Q: The target is a SPOR domain-containing protein: MADWIQDGGHGGTDPGAVAKGNTEKVYTLEAALYVNKRLAEHGIGSDVTRTADTTLAQGARTSTCKKYLKGISHHFNAGGGSGVETIHSIYADGKFEYSIINEFIAAGYPVRPKPVYFKKYGTGDYYYMHRETGACRVTIIEYDFVDGPQSEKIKDKKYREGMYECVVRAICKEEGVPYKPIVQPKPVTAPTSGLYKVQVGAFSQKENADRLAAELKAKGYSTYIVHE

The starting binder is a nanobody: QWQLVESGGGLVQAGGSLRLSCTASGFTIEDYLMGWYRQTAGNEREWVAFIRDDGETNYADSVKGRFTISRDNAKNTVYLQMNSLKPEDTAVYYCATKDDRDLSHKFYWGQGTPVTVSS

Predicted structure:
Amino acid sequence: MADWIQDGGHGGTDPGAVAKGNTEKVYTLEAALYVNKRLAEHGIGSDVTRTADTTLAQGARTSTCKKYLKGISHHFNAGGGSGVETIHSIYADGKFEYSIINEFIAAGYPVRPKPVYFKKYGTGDYYYMHRETGACRVTIIEYDFVDGPQSEKIKDKKYREGMYECVVRAICKEEGVPYKPIVQPKPVTAPTSGLYKVQVGAFSQKENADRLAAELKAKGYSTYIVHE
Amino acid sequence: QWQLVESGGGLVQAGGSLRLSCTASGFTIEDYLMGWYRQTAGNEREWVAFIRDDGETNYADSVKGRFTISRDNAKNTVYLQMNSLKPEDTAVYYCATKDDRDLSHKFYWGQGTPVTVSS
């Protein structure tokens, strides 16, 4: 039985976000099928919620996801912003989502200023894909904005596939499976260059610095302590 | 019932300013994406500005540096400050939101407020 479910958001009568010649439901199905195929090539069990441009009711979508340990709901954003963001349940620690974002950074894709988060409504999860999927750990990924600065770039299939491949690499790390690069002569993504550093604390006692570093490492950050 | 009511539109000379207001009822604007769209006759509505629930703002390239979206959560009201207005800003301006708890992109719209910028 497969551990993963790939959910291509929207479909059929629900086009999702539509702007500037981009239609979300087309890209989300593409993303789900791409990742599903690449996982199979790595021996990682994965299924999809839909295989075609079909209408899928919320209840059918979530009932399918409940059968799996882990899932990704593939989406594109609207609202004129820029970059990828990932959303986890209030009950998840966000480590997998940070691993996805790290792959996007390394591949040179734009990321949101706050690219990993959860959102509450009352005492529970804001999004139905978290509330109604039982024990399945669902990641919602918003790859980029259909109406933002990359609206022309995301029309390029190779550009989009590079984003999906970031997700494949993150899943391989999560499963402890060696990543197998695509047999293609050239990647379409630009390499990342340079590093921006953020100091997140300063402590007089090393124990307190080690505690924060351990907390951040548990959340998927790389950390470095400087003693001055 | 979710309602959005725009006000503040009118006739203004090129280079002038207007402030549009949008008062919401039936929901708390702080929890949702709020935005402004505009529409000219015979064309689809185009987005102008958004403010997200976390306060992040985004603007269409055509209005960056001239328009500012803001909100007053206590009054449940979103504003669009429009400066350095141009004739091409002439449109009906709509306040919009979406309840995306179901990941839908279905917008709720106000009735619109007309803005005319004369040359």
């Amino acid at each position: 039985m497969a551990d993963w479910i790939q959910d291509g958001g929207h479909g059929g009568t629900d086009p999702g976000a539509v702007a500037k010649g981009n239609t979300e439901k087309v890209y989300t199905l593409e993303a789900a099928l791409y990742v599903n195929k690449r996982l199979a090539e790595h021996g990682i069990g994965s299924d999809v919620t839909r295989t075609a441009d079909t209408t899928l009711a919320q209840g059918a979508r979530t009932s399918t996801c409940k059968k799996y340990l882990k899932g990704i709901s593939h989406h594109f954003n609207a609202g004129g912003g820029s970059g990828v963001e990932t959303i986890h349940s209030i009950y998840a620690d966000g480590k997998f989502e940070y691993s996805i974002i790290n792959e996007f950074i390394a591949a040179g894709y734009p990321v949101r200023p706050k690219p990993v988060y959860f959102k509450k409504y009352g005492t529970g999860d804001y999004y139905y894909m978290h509330r109604e999927t039982g024990a399945c750990r669902v990641t919602i990924i918003e790859y980029d904005f259909v109406d933002g600065p990359q609206s022309e770039k995301i029309k390029d299939k190779k550009y989009r596939e590079g984003m999906y491949e970031c997700v494949v690499r993150a899943i391989c790390k999560e499963e402890g499976v060696p990543y197998k690069p695509i047999v293609q002569p050239k990647p379409v993504t630009a390499p990342t260059s340079g590093l921006y550093k953020v100091q997140v604390g300063a402590f007089s006692q090393k124990e307190n610095a080690d505690r924060l570093a351990a907390e951040l490492k548990a959340k998927g950050y790389s950390t470095y302590i400087v003693h001055e | 019932q979710w309602q959005l009511v725009e006000s503040g539109g009118g006739l203004v000379q090129a280079g002038g300013s207007l402030r549009l207001s949008c008062t919401a009822s039936g929901f708390t604007i702080e929890d949702y994406l709020m935005g402004w769209y505009r529409q000219t006759a015979g064309n689809e509505r185009e987005w102008v500005a958004f403010i997200r629930d976390d306060g992040e703002t985004n603007y269409a390239d055509s209005v960056k540096g001239r328009f500012t979206i803001s909100r007053d959560n206590a009054k449940n009201t979103v504003y669009l400050q429009m400066n350095s207005l141009k004739p091409e800003d002439t449109a009906v301006y709509y306040c919009a939101t979406k309840d995306d708890r179901d990941l839908s992109h279905k917008f709720y719209w106000g009735q619109g407020t007309p803005v005319t910028v004369s040359s």

How does it sit?

A: All structures and outcomes here are computed, with no experiment behind them. Numbering is sequential along each chain, not an antibody scheme.

In CDR3, Leu103 nestles among target His75, Tyr127, Tyr128, Met129 and Ile140, while Asp100 and Arg101 meet target Tyr126. In CDR2, Arg52, Asp53 and Glu56 form salt bridges with target Glu85, Lys119 and Arg112, respectively. Framework Trp47 rests on target Gly80.

Q: Is the D102H/L103N candidate a poorer binder than the start?

A: Yes, it is predicted to be far poorer, so the start remains the current lead. Binder Asp102 only grazes the target, whereas Leu103 occupies a largely hydrophobic pocket. Polar asparagine may suit that pocket badly, but the candidate has no reliable pose, and neither substitution can be singled out.

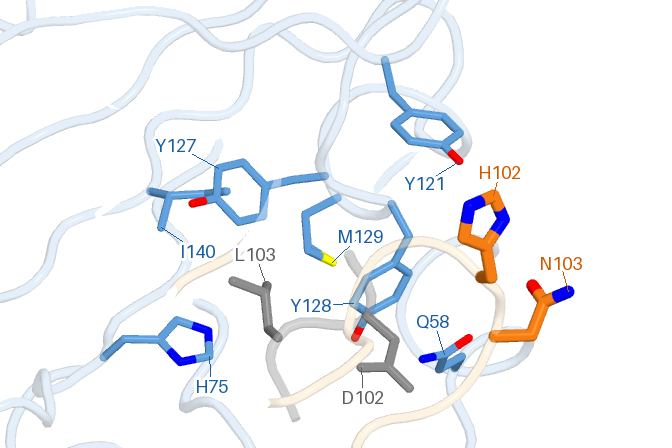
L103N and D102H overlaid on the earlier pose, with old side chains gray, new ones orange and target residues, including His75, Tyr128 and Ile140, blue. The close-ups each come from a single predicted structure, whose polar contacts are dashed; the description keeps to bonds found in a majority of the models.

Q: Does N58D with K98R help or hurt?

A: It helps, by prediction, and this becomes the current lead. Binder Asn58 lies against target Gly80, while Asp58 forms a salt bridge with target Arg112. In CDR3, Lys98 hardly reaches the target, but the longer Arg98 hydrogen-bonds to target Asn77 and the Ala78 backbone. Binder Trp47 also gains contacts with target Gly79 and Gly81. Either substitution could account for the gain.

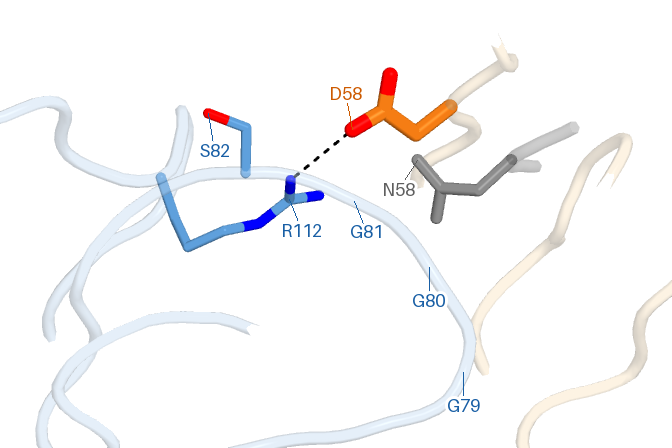
N58D with target Gly80 and Arg112.

Q: Is the F50D/D53Y candidate going to bind worse?

A: Yes, far worse in the prediction. Binder Asp50 pairs with target Arg112 but gives up the ring that covers target Gly79 to Gly81 and Phe145, and binder Glu56 loses its own bridge to that arginine. Binder Tyr53 still touches target Lys119, without the charge pairing. The new contacts apparently cannot repay these losses.

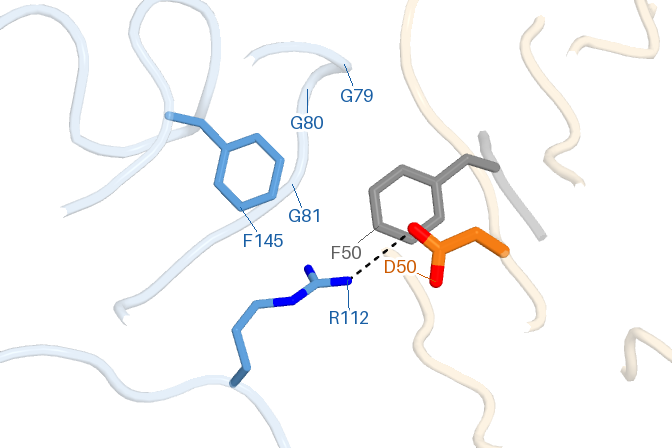
F50D with target Gly79 to Gly81, Arg112 and Phe145.

Q: How do D53S and E56Y change affinity?

A: They are predicted to lower it sharply. In the current lead, Asp53 and Glu56 pair with target Lys119 and Arg112. Removing both negative charges plausibly spoils the match to this basic surface, though no dependable pose shows what the replacements do.

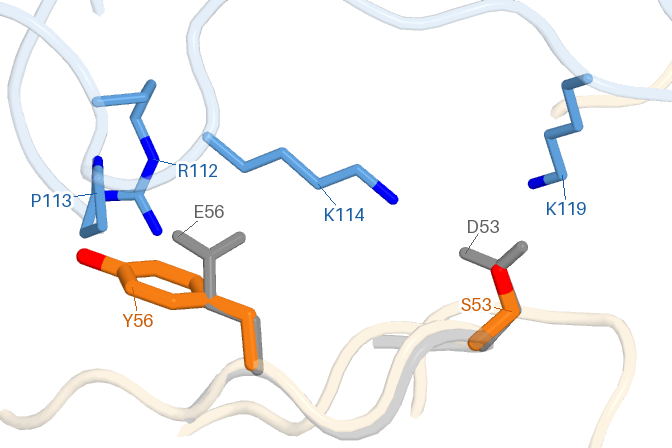
E56Y and D53S overlaid on the earlier pose, with target Arg112 and Lys119.

Q: Is the R52E/E56Y candidate a poorer binder than the current lead?

A: Yes, poorer as modelled. Binder Glu52 loses the arginine's salt bridge to target Glu85 and hydrogen bond to target Tyr117. Binder Tyr56 lies against target Pro113 and Lys114 but cannot form the salt bridge to Arg112. Packing seems a poor exchange for matched charges here.

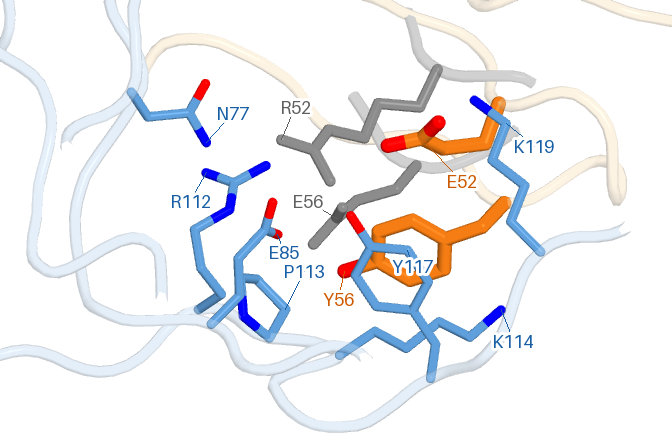
R52E and E56Y with target Glu85, Arg112, Lys114 and Tyr117.

Q: Does R52D with F107L help or hurt?

A: It hurts predicted binding badly. Binder Asp52 makes no lasting contact, as might be expected when an acid replaces the partner of target Glu85. In CDR3, Phe107 rests on target Ala78 and Gly79, while Leu107 merely brushes the surface. Both losses may contribute.

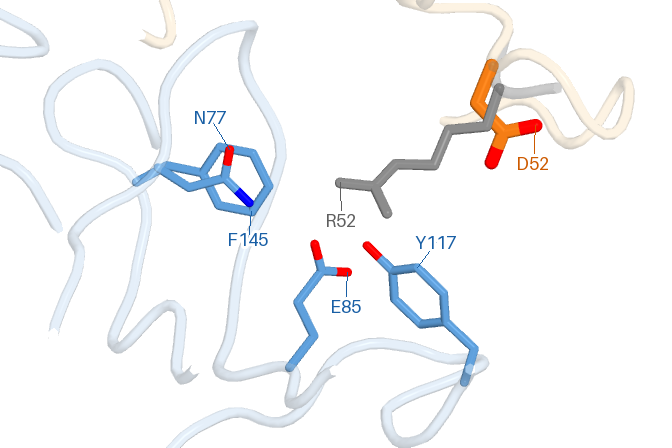
R52D with target Glu85 and Tyr117.

Q: Is the D53S/L103H candidate going to bind worse?

A: Yes, it is expected to bind far worse. Binder Ser53 lacks the charge that pairs with target Lys119, and His103 puts a polar ring in place of the pocket-filling leucine. The pose is too uncertain to confirm either explanation.

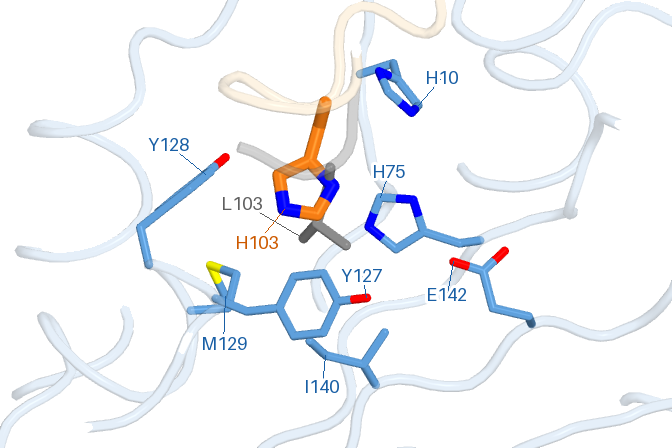
L103H with target His75, Tyr127 and Ile140.

Q: How do L33W and D99T change affinity?

A: They raise predicted affinity, and this candidate becomes the current lead. In CDR1, Leu33 has no stable contact, whereas the larger Trp33 reaches target Gly79, where the lack of a side chain may let a flat ring approach the backbone. In CDR3, Asp99 grazes target Tyr126, and Thr99 has no consistent partner. Some contacts disappear, including binder Arg101's backbone hydrogen bond with target Tyr128. Tryptophan offers the more visible explanation, but its effect is not isolated.

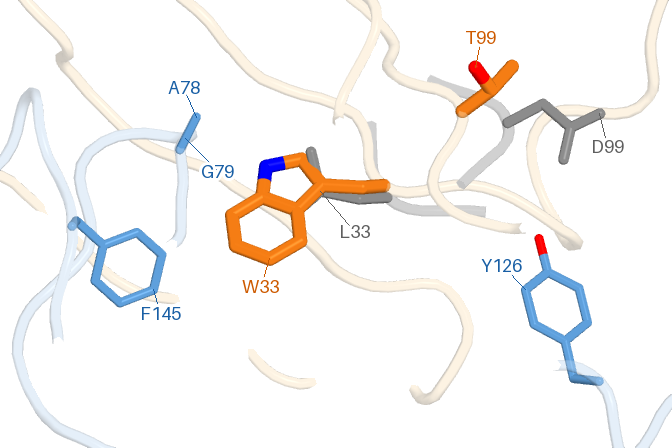
L33W and D99T with target Gly79 and Tyr126.

Q: Is the L103R/S104I candidate a poorer binder?

A: Yes, far poorer by prediction. Binder Arg103 forms a salt bridge with target Asp14 but loses the leucine's pocket contacts and its backbone hydrogen bond to target His10. Binder Ile104, replacing a scarcely engaged serine, meets target His75, apparently without making up for the leucine.

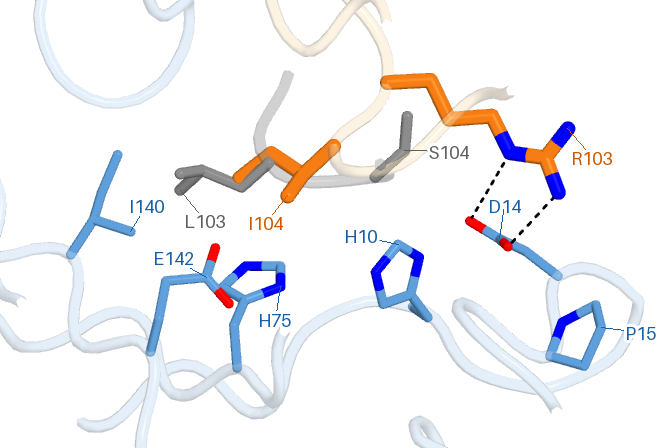
L103R and S104I with target His10, Asp14 and His75, the old binder overlaid on the new pose.

Q: Does R101V with L103V help or hurt?

A: It is predicted to hurt. Binder Val101 gives up the arginine's packing against target Tyr121 and Tyr126 and its hydrogen bond to the latter's backbone. Binder Val103 keeps target His75 and Tyr127 but misses Ile140. Valine may be too short at both positions.

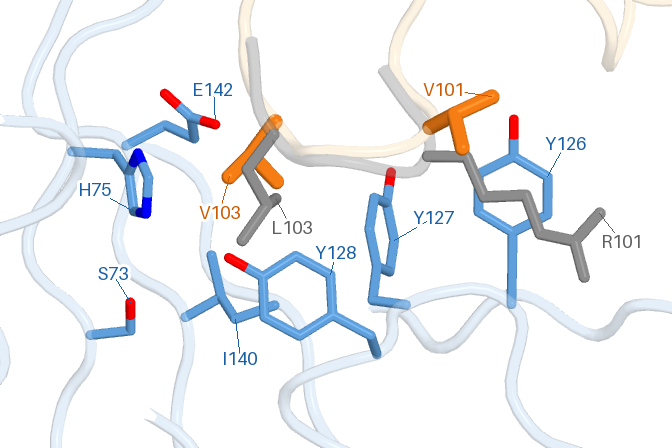
L103V and R101V with target His75, Tyr126 and Ile140.

Q: Is the R52D/T99D candidate going to bind worse?

A: Yes, far worse as computed, with no trustworthy pose. T99D restores the starting residue at a position with little contact, so suspicion falls on R52D, which reverses the charge facing target Glu85. That remains an inference.

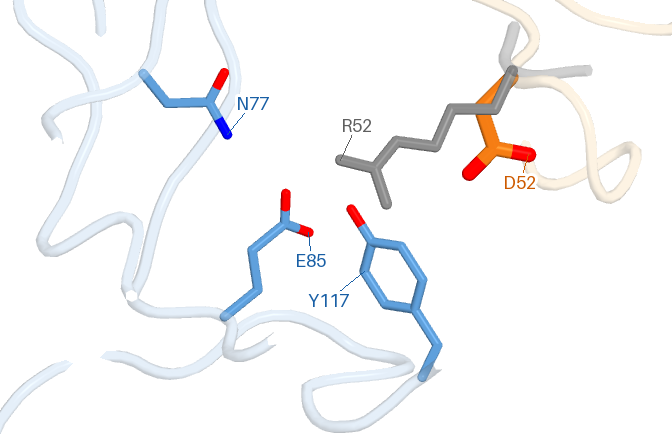
R52D with target Asn77, Glu85 and Tyr117.

Q: How do L103N and F107L change affinity?

A: They lower modelled affinity. Binder Asn103 stays against target His75 and Tyr127 but loses Ile140, and binder Leu107 loses the ring's packing on target Ala78 and Gly79. Binder His105 gains hydrogen bonds, which seem insufficient to replace that nonpolar contact.

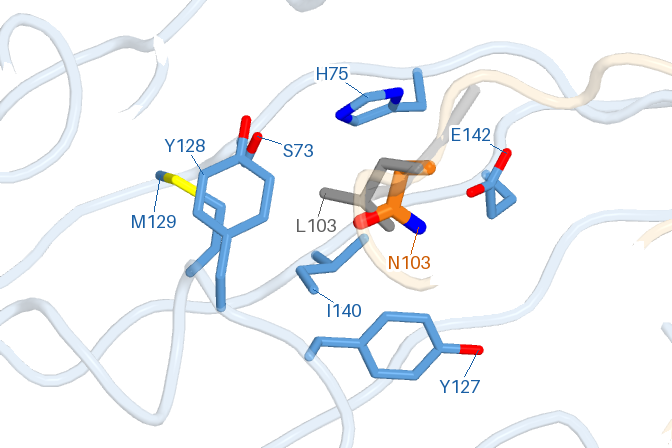
L103N with target His75, Tyr127 and Ile140.

Q: Is the W33V/F107L candidate a poorer binder than the current lead?

A: Yes, much poorer in the prediction. Binder Trp33 and Phe107 both lie against target Gly79, and neither smaller replacement holds a contact. This suggests that the glycine-rich loop favors broad aromatic side chains at these positions.

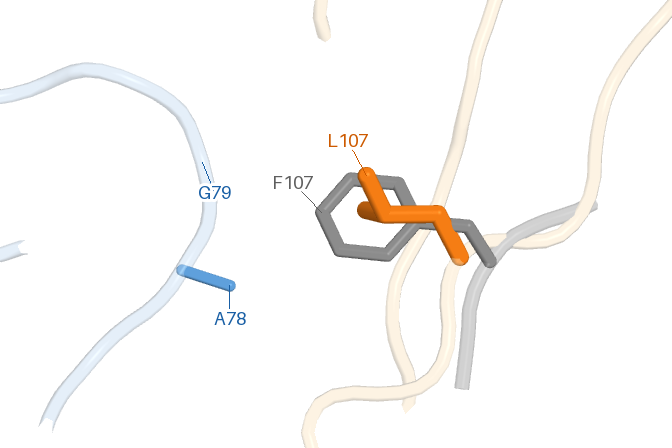
F107L with target Ala78 and Gly79.

Q: Does D58Y with R101N help or hurt?

A: It hurts, as modelled. Binder Tyr58 trades the salt bridge with target Arg112 for packing and a hydrogen bond on the glycine-rich loop, while binder Trp33 loses its contact there. Binder Asn101 still touches target Tyr126 but no longer Tyr121. Another ring on that loop apparently cannot offset these losses.

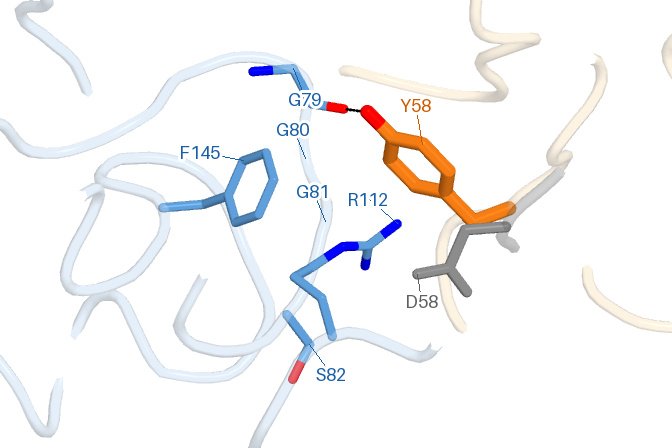
D58Y with target Gly79 to Gly81 and Arg112.

Q: Is the E56Y/D100A candidate going to bind worse?

A: Yes, predicted binding is far worse. Binder Tyr56 lacks the charge for target Arg112, and Ala100 lacks the carboxylate of a residue that hydrogen-bonds to target Tyr126 and Tyr127. No reliable pose emerges, so this reading rests on the current lead's contacts.

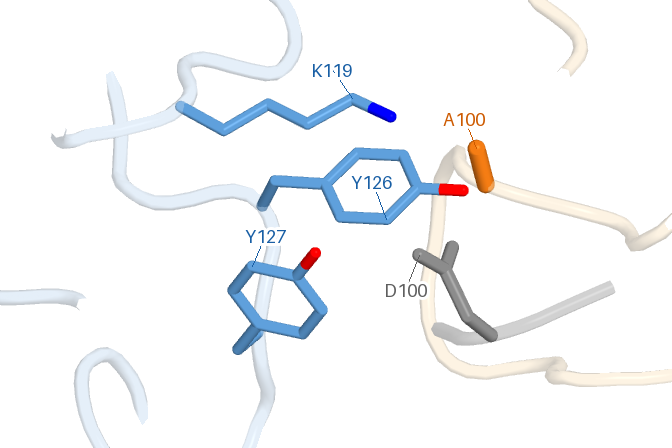
D100A overlaid on the earlier pose, with target Tyr126 and Tyr127.

Q: Which design comes out best overall?

A: The one carrying L33W, N58D, K98R and D99T, with a confidently modelled interface and far better predicted binding than the start: QWQLVESGGGLVQAGGSLRLSCTASGFTIEDYWMGWYRQTAGNEREWVAFIRDDGETDYADSVKGRFTISRDNAKNTVYLQMNSLKPEDTAVYYCATRTDRDLSHKFYWGQGTPVTVSS

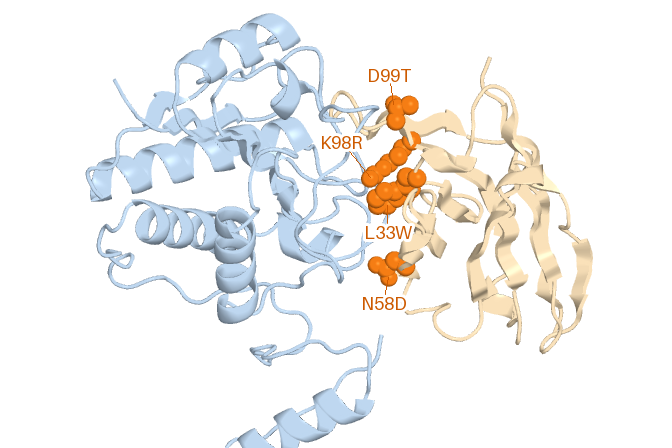
The whole final complex, with the target pale blue, the binder pale orange and side chains that differ from the start as orange spheres.

Q: What does this target want from a binder?

A: The predictions favor matched charges in CDR2: Arg52 for target Glu85, Asp53 for target Lys119, Asp54 for target Lys114, and Glu56 and Asp58 for target Arg112. Along the target's Ala78 to Gly81 loop, they favor the binder's aromatic Trp33, Trp47, Phe50 and Phe107, with Arg98 supplying hydrogen bonds. In CDR3, they favor Asp100 and the long Arg101 against the target's tyrosines, and Leu103 reaching target Ile140 in the pocket.

They disfavor an acid at binder position 52, neutralizing the CDR2 acids, removing the rings, or making position 103 shorter, polar or charged. Because every candidate changes two residues, these preferences are inferred from pairs of substitutions and their contacts.